Target, a thioesterase from Micrococcales (possibly a single domain of it): MSRQLHLARLTARPRAAIPGQGLFDPSVTHLRVHPGDLDVFRHVNNGVYLQMMDVARTNLIADLGGSALLRERGWYPVVASSTVSYKRSLRLWQRFTITSRVLGWDPRVVYVEQEFTRAGQHVARARGRKRPT

Starting nanobody (VHH): EVQLQASGGGFVQPGGSLRLSCAASGSSISRYPMGWFRQAPGKEREFVSAIMPSESGRSYYADSVKGRFTISRDNSKNTVYLQMNSLRAEDTATYYCAPLFAALFPGGPDYWGQGTQVTVSS

In silico complex, binder last:
């Protein structure tokens, strides 16, 4: 399943909120690399990593109880900027997790960190800013 | 379809107190994290406080208001409150309530409404 389709399905049917989840608590998304994630060279494309991050941020919002608002309004979070550091590649059928957390905010932007891990090993880390328009 | 009405603002002297209310209609807000925001003339809207949706929901505060303001929720009345104590001149602003993620994710400005004016002056 393409990550664009995956994201569309999560937007339409978000996962249930976690009772008692705090604003700074981590949100964990479990994924597996499938053939649709690979480019013609059989590597997970950098653009697909960004799509996986979109999936994980949708779950972050859902875990905090925000998904009803996104569904009602058709909103999609806007990333103002991001930095991604890649340390290891992911291969077909490997299971991995994305841990997402709010780091903080200022009057204009929210800071979010997302970390990819596989079998306890760091795969990639991203930090991004979201801003209201 | 959710409509939010902030009220309870007014004119108050420094050191005084006010209680703001955010009544919701059209839909239940019990499952939404809710927030209070404020905007002073010539300044950008800023975060004041948030409350998470669980019955024991955690509360969060901007540093400038910690210890002075208390957010609370009454799901039976579909209402969120902001108790403001020890008010200072710098708290003068129009106060808005919104679902927390409306402020954190652009594309939903209709939740802001008119707000309620708080003026702290001697």

The site combines a helical stretch of the target from Ile61 to Arg73, a loop from Ala17 to Asp25, and a mostly hydrophobic patch including Trp75, Trp105 and Val110. The nanobody meets it with all three CDRs and part of its framework. All structures and binding changes here come from computation, with nothing measured at the bench. Numbering is sequential along each chain rather than by an antibody scheme, and residues belong to the nanobody unless marked as the target's. Each variant is compared with its parent sequence, the best design up to that point.

The first substitution is p.Ser54Thr, at a CDR2 serine with no consistent target contact. This variant is predicted to bind about as well as the parent, which is kept. Threonine finds no partner either, so its extra methyl group seems to have nothing to work with. Nearby, Ser56 and Arg58 pick up contacts with target Gly20, without a net benefit.

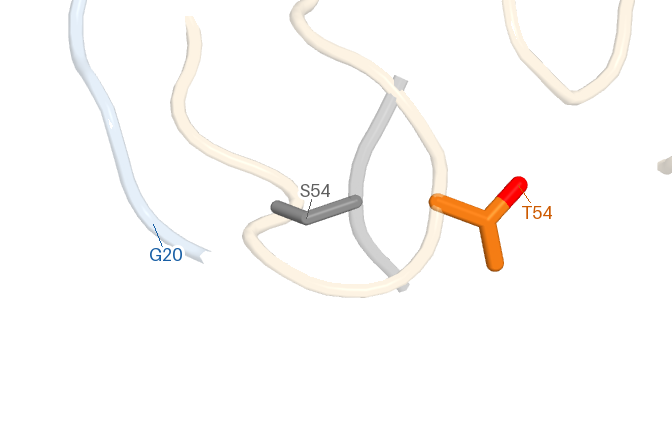
Position 54 in p.Ser54Thr near target Gly20, with the old side chain gray, the new one orange and target residues blue. Throughout, dashed lines are the polar contacts of just the one model drawn; a bond that most other predictions lack is treated as absent in the text.

In CDR3, p.Ala102Val enlarges a residue resting against target Trp75. The predicted outcome is no real change in affinity, and alanine stays. Valine keeps that contact and adds target Leu69, while Tyr111 loses its hydrogen bond to target Arg73. There appears to be room for a slightly larger hydrophobic group, but little reward for it.

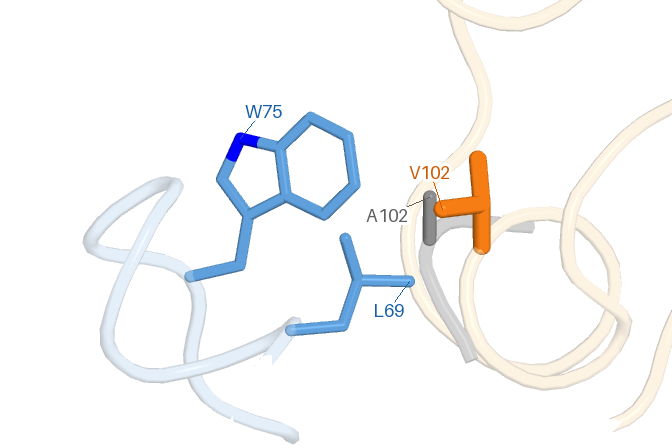
The p.Ala102Val substitution beside target Leu69 and Trp75.

Tyr111, at the end of CDR3, lies against target Arg73 and Trp75 and hydrogen-bonds to the arginine. If p.Tyr111Trp is introduced, binding is expected to be essentially unchanged, so the parent stands. The indole touches both residues and reaches target Leu69, but the hydrogen bond goes, as does one from Tyr32 to target Glu72. Extra packing may simply offset the lost polar contacts.

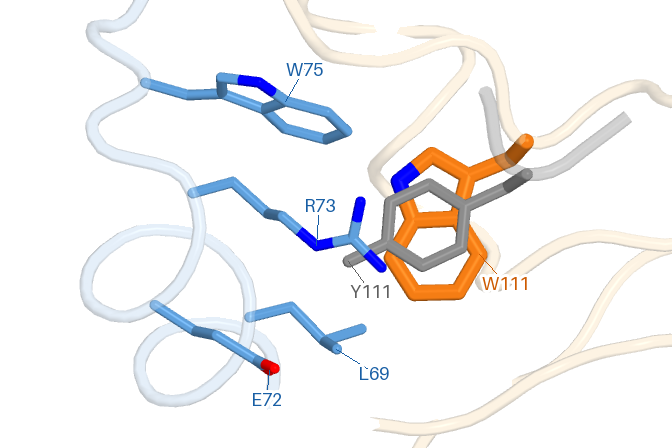
The p.Tyr111Trp substitution with target Leu69, Glu72, Arg73 and Trp75.

Next, p.Arg31Asn replaces a CDR1 arginine that only grazes target Gly65. The modelled affinity stays level with the parent's, and the substitution is not kept. Asparagine just brushes target Leu64 and Gly65, suggesting that this position is too peripheral for its charge to matter much.

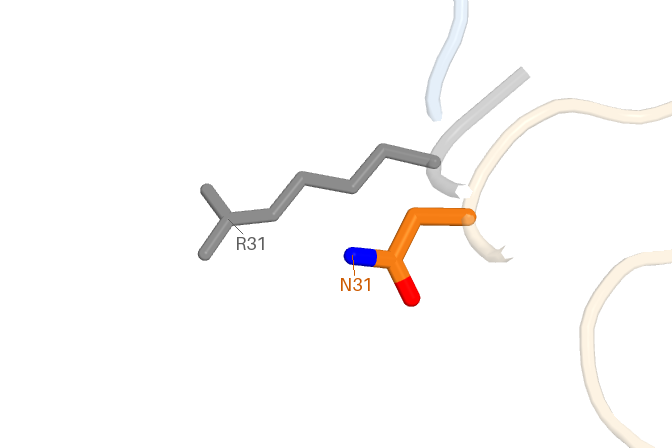
Position 31 in p.Arg31Asn, with no target residue close enough to draw.

The variant p.Leu104Ile + p.Phe105Ile + p.Gly108Leu reworks CDR3. Leu104 contacts target Val110, Phe105 sits against target Ile61, Pro77 and Lys130, and Gly108 skims target Trp75. Together the substitutions are predicted to undermine the interaction, and they are dropped. No reliable binding pose emerges. Two beta-branched residues and the loss of a glycine could change the loop's shape, but their effects cannot be separated.

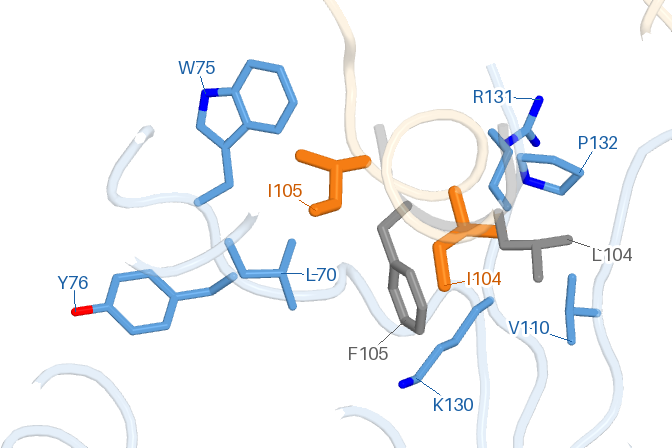
The p.Phe105Ile and p.Leu104Ile substitutions with target Leu70, Trp75, Tyr76, Val110 and Lys130 to Pro132.

In CDR2, p.Met52Val shortens a side chain that leans on target Leu64. Compared with the parent, it is predicted to reduce affinity, so methionine stays. The modelled complex is too uncertain to read contacts from. A plausible explanation is that short, branched valine cannot reach the hydrophobic surface that flexible methionine covers.

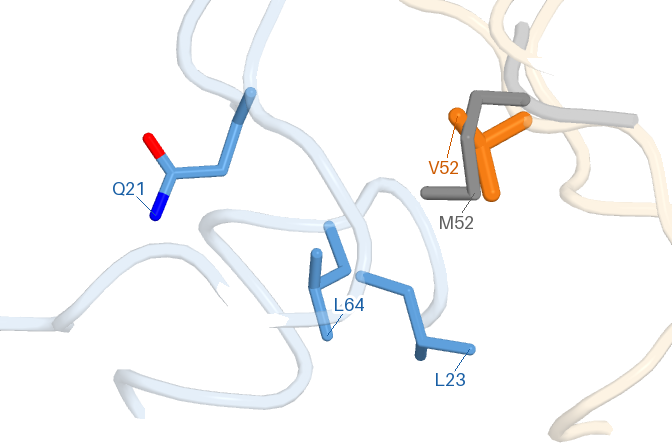
The p.Met52Val variant laid onto the earlier design's pose, near target Gln21, Leu23 and Leu64.

Back in CDR3, p.Pro106Ala replaces a proline that contacts Pro132 and Thr133 at the end of the target chain. This variant is predicted to bind better, and it becomes the parent sequence. Ala106 lies against target Trp75 instead, and its neighbor Phe105 gains target Val110. Removing proline's backbone constraint may let the loop settle more comfortably onto the hydrophobic patch.

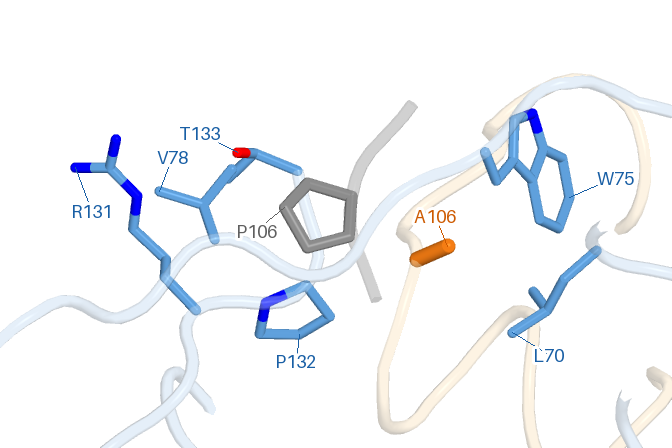
The p.Pro106Ala substitution with target Leu70, Trp75, Val78 and Arg131 to Thr133.

The combination p.Tyr32Gln + p.Ala102Ser + p.Phe105Val spans CDR1 and CDR3. In this parent, Tyr32 touches target Leu69, Ala102 target Trp75, and Phe105 target Val110 and Lys130. The prediction is about the same affinity, and the parent is retained. The nanobody shifts its pose: Val105 moves to target Leu70, Trp75 and Tyr76, and both it and Ser102 form backbone hydrogen bonds with target Lys130. Gln32 keeps target Leu69 and Arg31 gains a salt bridge to target Glu72, but Phe47 leaves target Trp105. This looks like one set of contacts traded for another, so it says little about valine in the original pose.

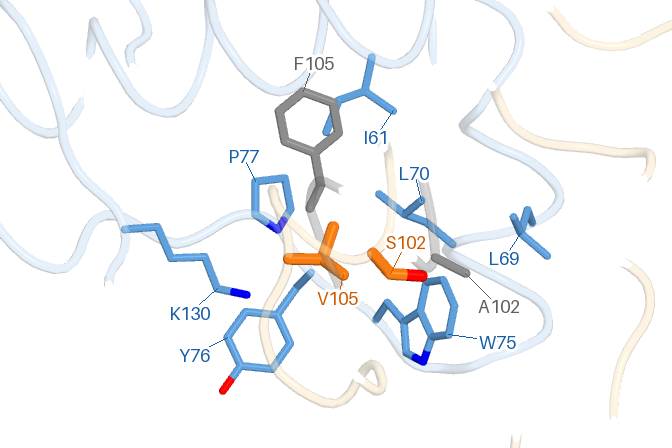
The p.Phe105Val and p.Ala102Ser substitutions with target Ile61, Leu69, Leu70, Trp75 to Pro77 and Lys130.

Ala106 has target Trp75 as its one packing partner. With p.Ala106Leu, the computed verdict is no appreciable change, and alanine remains. Leucine spreads across target Leu70, Trp75, Tyr76 and Pro77 to no evident advantage. Since small and large side chains do equally well, the earlier predicted gain likely came from removing proline.

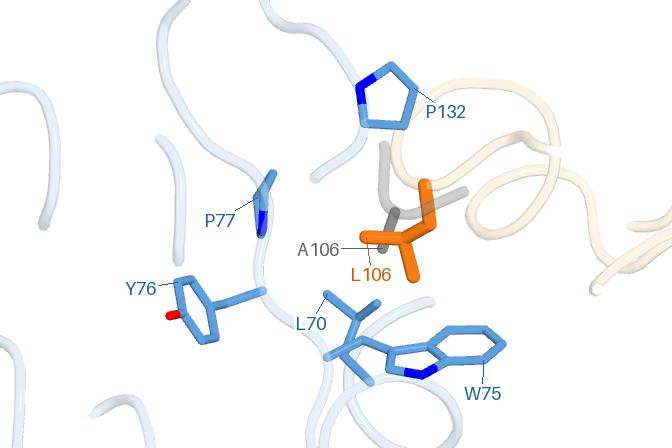
The p.Ala106Leu substitution among target Leu70, Trp75, Tyr76, Pro77 and Pro132.

The single substitution p.Phe105Ser removes the ring lying against target Val110 and Lys130. The predicted affinity sinks below the parent's, so phenylalanine is kept. Serine touches only target Trp75, and the neighbors suffer too: Leu104 loses target Trp105 and Ala106 loses target Trp75. A small polar group presumably leaves the patch unfilled and this part of CDR3 poorly anchored.

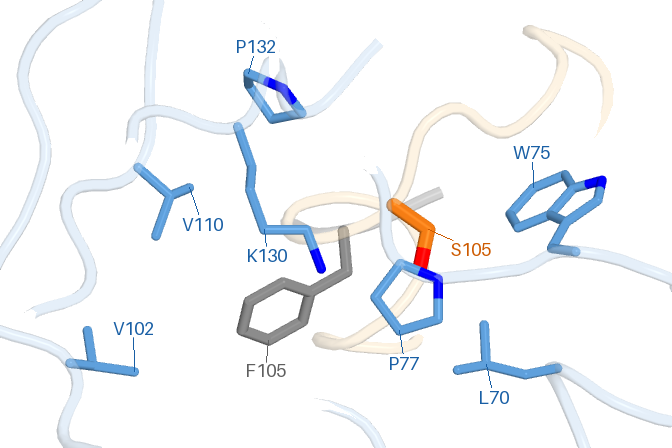
The p.Phe105Ser substitution with target Leu70, Trp75, Pro77, Val102, Val110, Lys130 and Pro132.

Another CDR3 ring is exchanged in p.Phe101Leu, where the phenylalanine contacts target Leu64 and Gly66. The interaction is predicted to be greatly reinforced, and this variant becomes the parent. Leucine touches the same two residues, so the contacts alone do not explain the gain. Perhaps a smaller aliphatic group fits more easily where the target's glycines leave its backbone exposed.

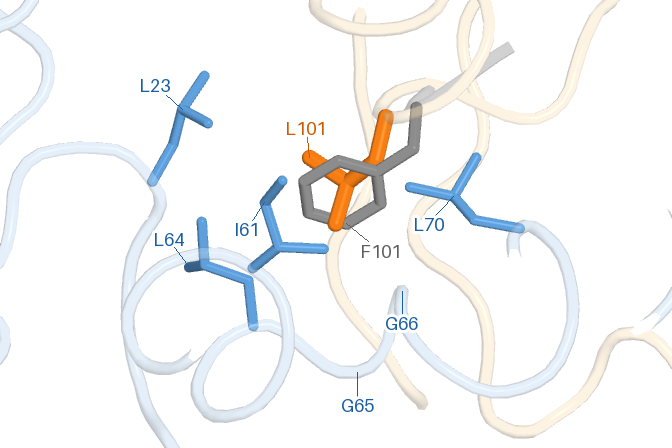
The p.Phe101Leu substitution with target Leu23, Ile61, Leu64 to Gly66 and Leu70.

With p.Tyr32Arg + p.Pro53Met + p.Tyr111Asn, each CDR changes. Tyr32 rests on target Leu69, Pro53 hardly reaches target Leu64, and Tyr111 lies against target Arg73 and Trp75. The set is predicted to enhance affinity, and all three substitutions are carried forward. Arg32 forms a salt bridge with target Glu72, and Met53 packs against target Ala17, Leu64 and Gly65. Asn111 has no lasting contact, but Ala106 and Gly108 now make backbone hydrogen bonds with target Arg73. Charge pairing, added hydrophobic contact and a resettled CDR3 could each contribute, and none can be credited alone.

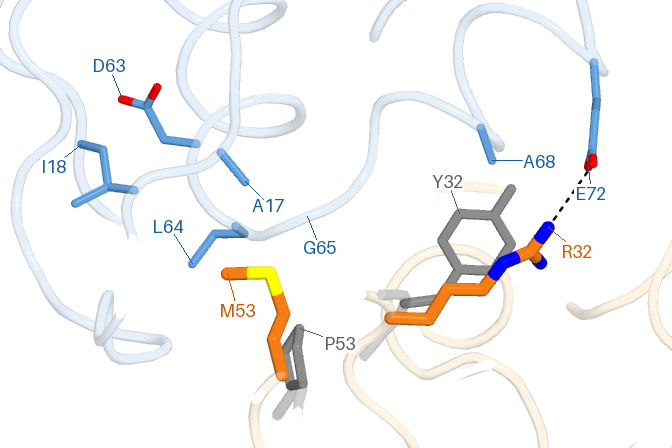
The p.Pro53Met and p.Tyr32Arg substitutions with target Ala17, Ile18, Asp63 to Gly65, Ala68 and Glu72.

Then comes p.Arg31Lys + p.Ala102Tyr + p.Phe105Val. Arg31 grazes target Gly65, and Ala102 lightly touches target Leu69 and Arg73. Phe105 now packs against target Ile61, Trp75 and Val110, with a backbone hydrogen bond to target Lys130. This variant is predicted to bind worse and is set aside. Lys31 stays marginal and Tyr102 contacts target Leu69 and Trp75, but Val105 loses target Val110 and the hydrogen bond. Ala106 also loses its bond to target Arg73. Shrinking position 105 is a reasonable suspect, although valine was tolerated in the shifted pose, and the bulky tyrosine could be responsible too.

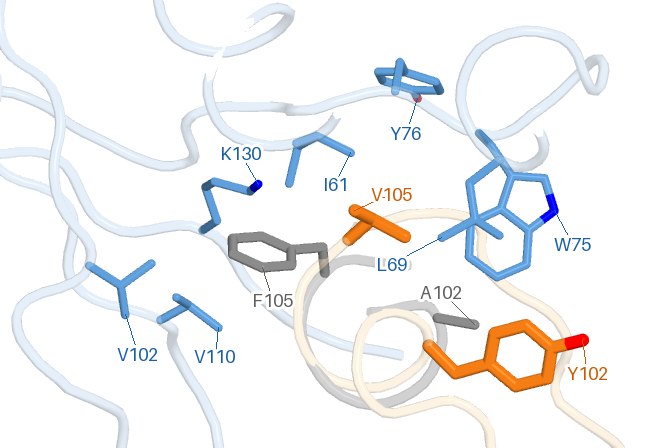
The p.Phe105Val and p.Ala102Tyr substitutions with target Ile61, Leu69, Trp75, Tyr76, Val102, Val110 and Lys130.

The substitution p.Leu101Lys puts a charge where leucine meets target Leu64. The predicted outcome is a large loss of affinity, and leucine stays. No dependable pose is found. Lysine would probably have to give up water around its amino group in a nonpolar spot with no acidic partner, which is costly.

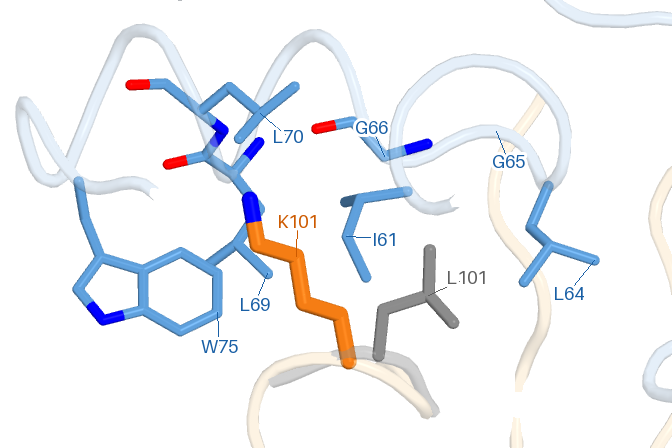
The p.Leu101Lys variant laid onto the earlier design's pose, with target Ile61, Leu64 to Gly66, Leu69, Leu70 and Trp75.

Pro33 in CDR1 sits on target Gly65, Met53 covers target Ala17, Leu64 and Gly65, and Pro109 in CDR3 just reaches target Arg73. If p.Pro33Ala + p.Met53Ser + p.Pro109Lys is introduced, binding is expected to be impaired, so the parent stands. Neither Ala33 nor Ser53 holds a contact, while Lys109 lies against target Trp75. Met52 and Arg58 also lose contacts with target Gly22 and Gly20, respectively. Stripping packing from around target Gly65 is a likely cause, though the lysine may share the blame.

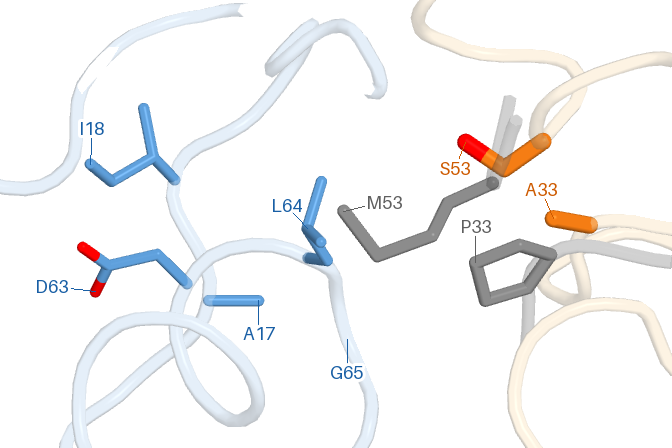
The p.Met53Ser and p.Pro33Ala substitutions with target Ala17, Ile18 and Asp63 to Gly65.

With p.Leu101Phe, the leucine against target Leu64 returns to its starting identity. The computed affinity falls below the parent's, and leucine is retained. The ring actually touches more of the target, namely Leu23, Leu64, Gly65 and Gly66, but Met52 loses target Gly22 and Arg58 loses its hydrogen bond to target Gly20. Its bulk may nudge CDR2 out of place. Leucine is thus favored in two different backgrounds, apparently for its fit rather than the extent of its contacts.

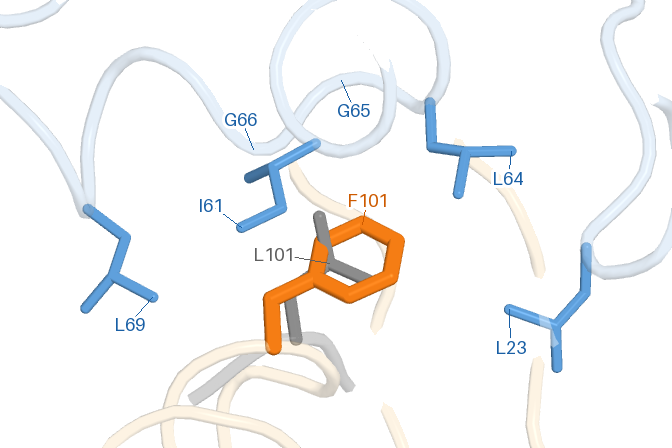
The p.Leu101Phe substitution with target Leu23, Ile61, Leu64 to Gly66 and Leu69.

In p.Pro33Leu + p.Leu100Phe + p.Asp110Glu, three contacting residues grow. Pro33 rests on target Gly65, while in CDR3 Leu100 contacts target Leu23 and Asp110 forms a salt bridge with target Arg73. The interaction is predicted to be severely undermined, and the variant is discarded. It has no trustworthy pose to inspect. Crowding at position 33 or 100 seems plausible, as does a misaligned salt bridge, but nothing distinguishes these possibilities.

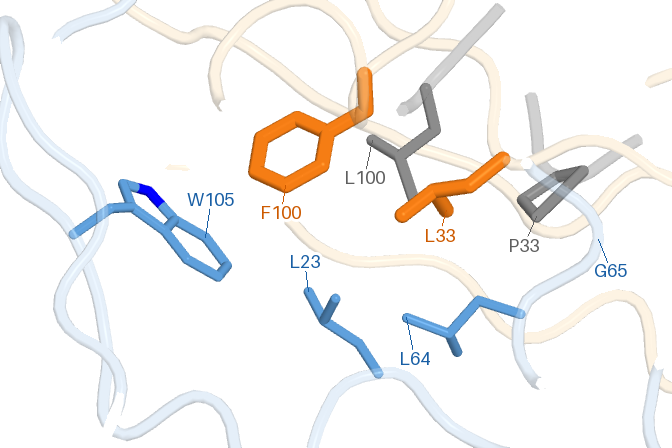
The p.Leu100Phe and p.Pro33Leu substitutions with target Leu23, Leu64, Gly65 and Trp105.

The best design overall is therefore p.Tyr32Arg + p.Pro53Met + p.Phe101Leu + p.Pro106Ala + p.Tyr111Asn. It is predicted to bind far better than the starting nanobody, with a confidently modelled interface.

Final sequence: EVQLQASGGGFVQPGGSLRLSCAASGSSISRRPMGWFRQAPGKEREFVSAIMMSESGRSYYADSVKGRFTISRDNSKNTVYLQMNSLRAEDTATYYCAPLLAALFAGGPDNWGQGTQVTVSS

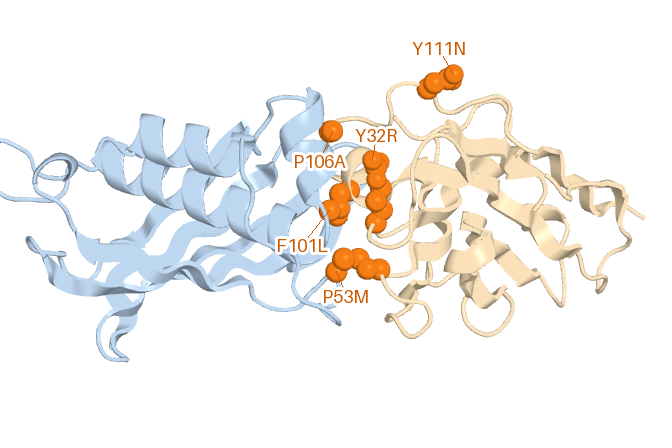
The whole final complex, with the target pale blue, the nanobody pale orange and side chains that differ from the start as orange spheres.

For this target, the predictions favor a hydrophobic center with closely fitting side chains. Position 101 does best with leucine against target Leu64, ahead of both phenylalanine and lysine. Position 105 favors phenylalanine across target Ile61, Trp75 and Val110, position 106 favors alanine or leucine over proline, and position 52 favors methionine over valine. The final model also has Leu100 and Leu104 on target Leu23, Pro33 on target Gly65, and Met53 reaching target Ala17, though none of these was changed on its own.

Around that center, the favored design pairs charges: Arg32 with target Glu72, Asp110 with target Arg73, Arg58 with target Asp25, and framework Glu44 with target Arg108. Framework Phe47 adds packing on target Trp105, and Tyr60 on target Gly22 to Phe24. The predictions argue against a positive charge or a phenyl ring at 101, a small polar residue at 105, and enlarging 33, 100 and 110 together. They show little return from small changes at 31 and 54, or from simply adding bulk at 102, 106 or 111.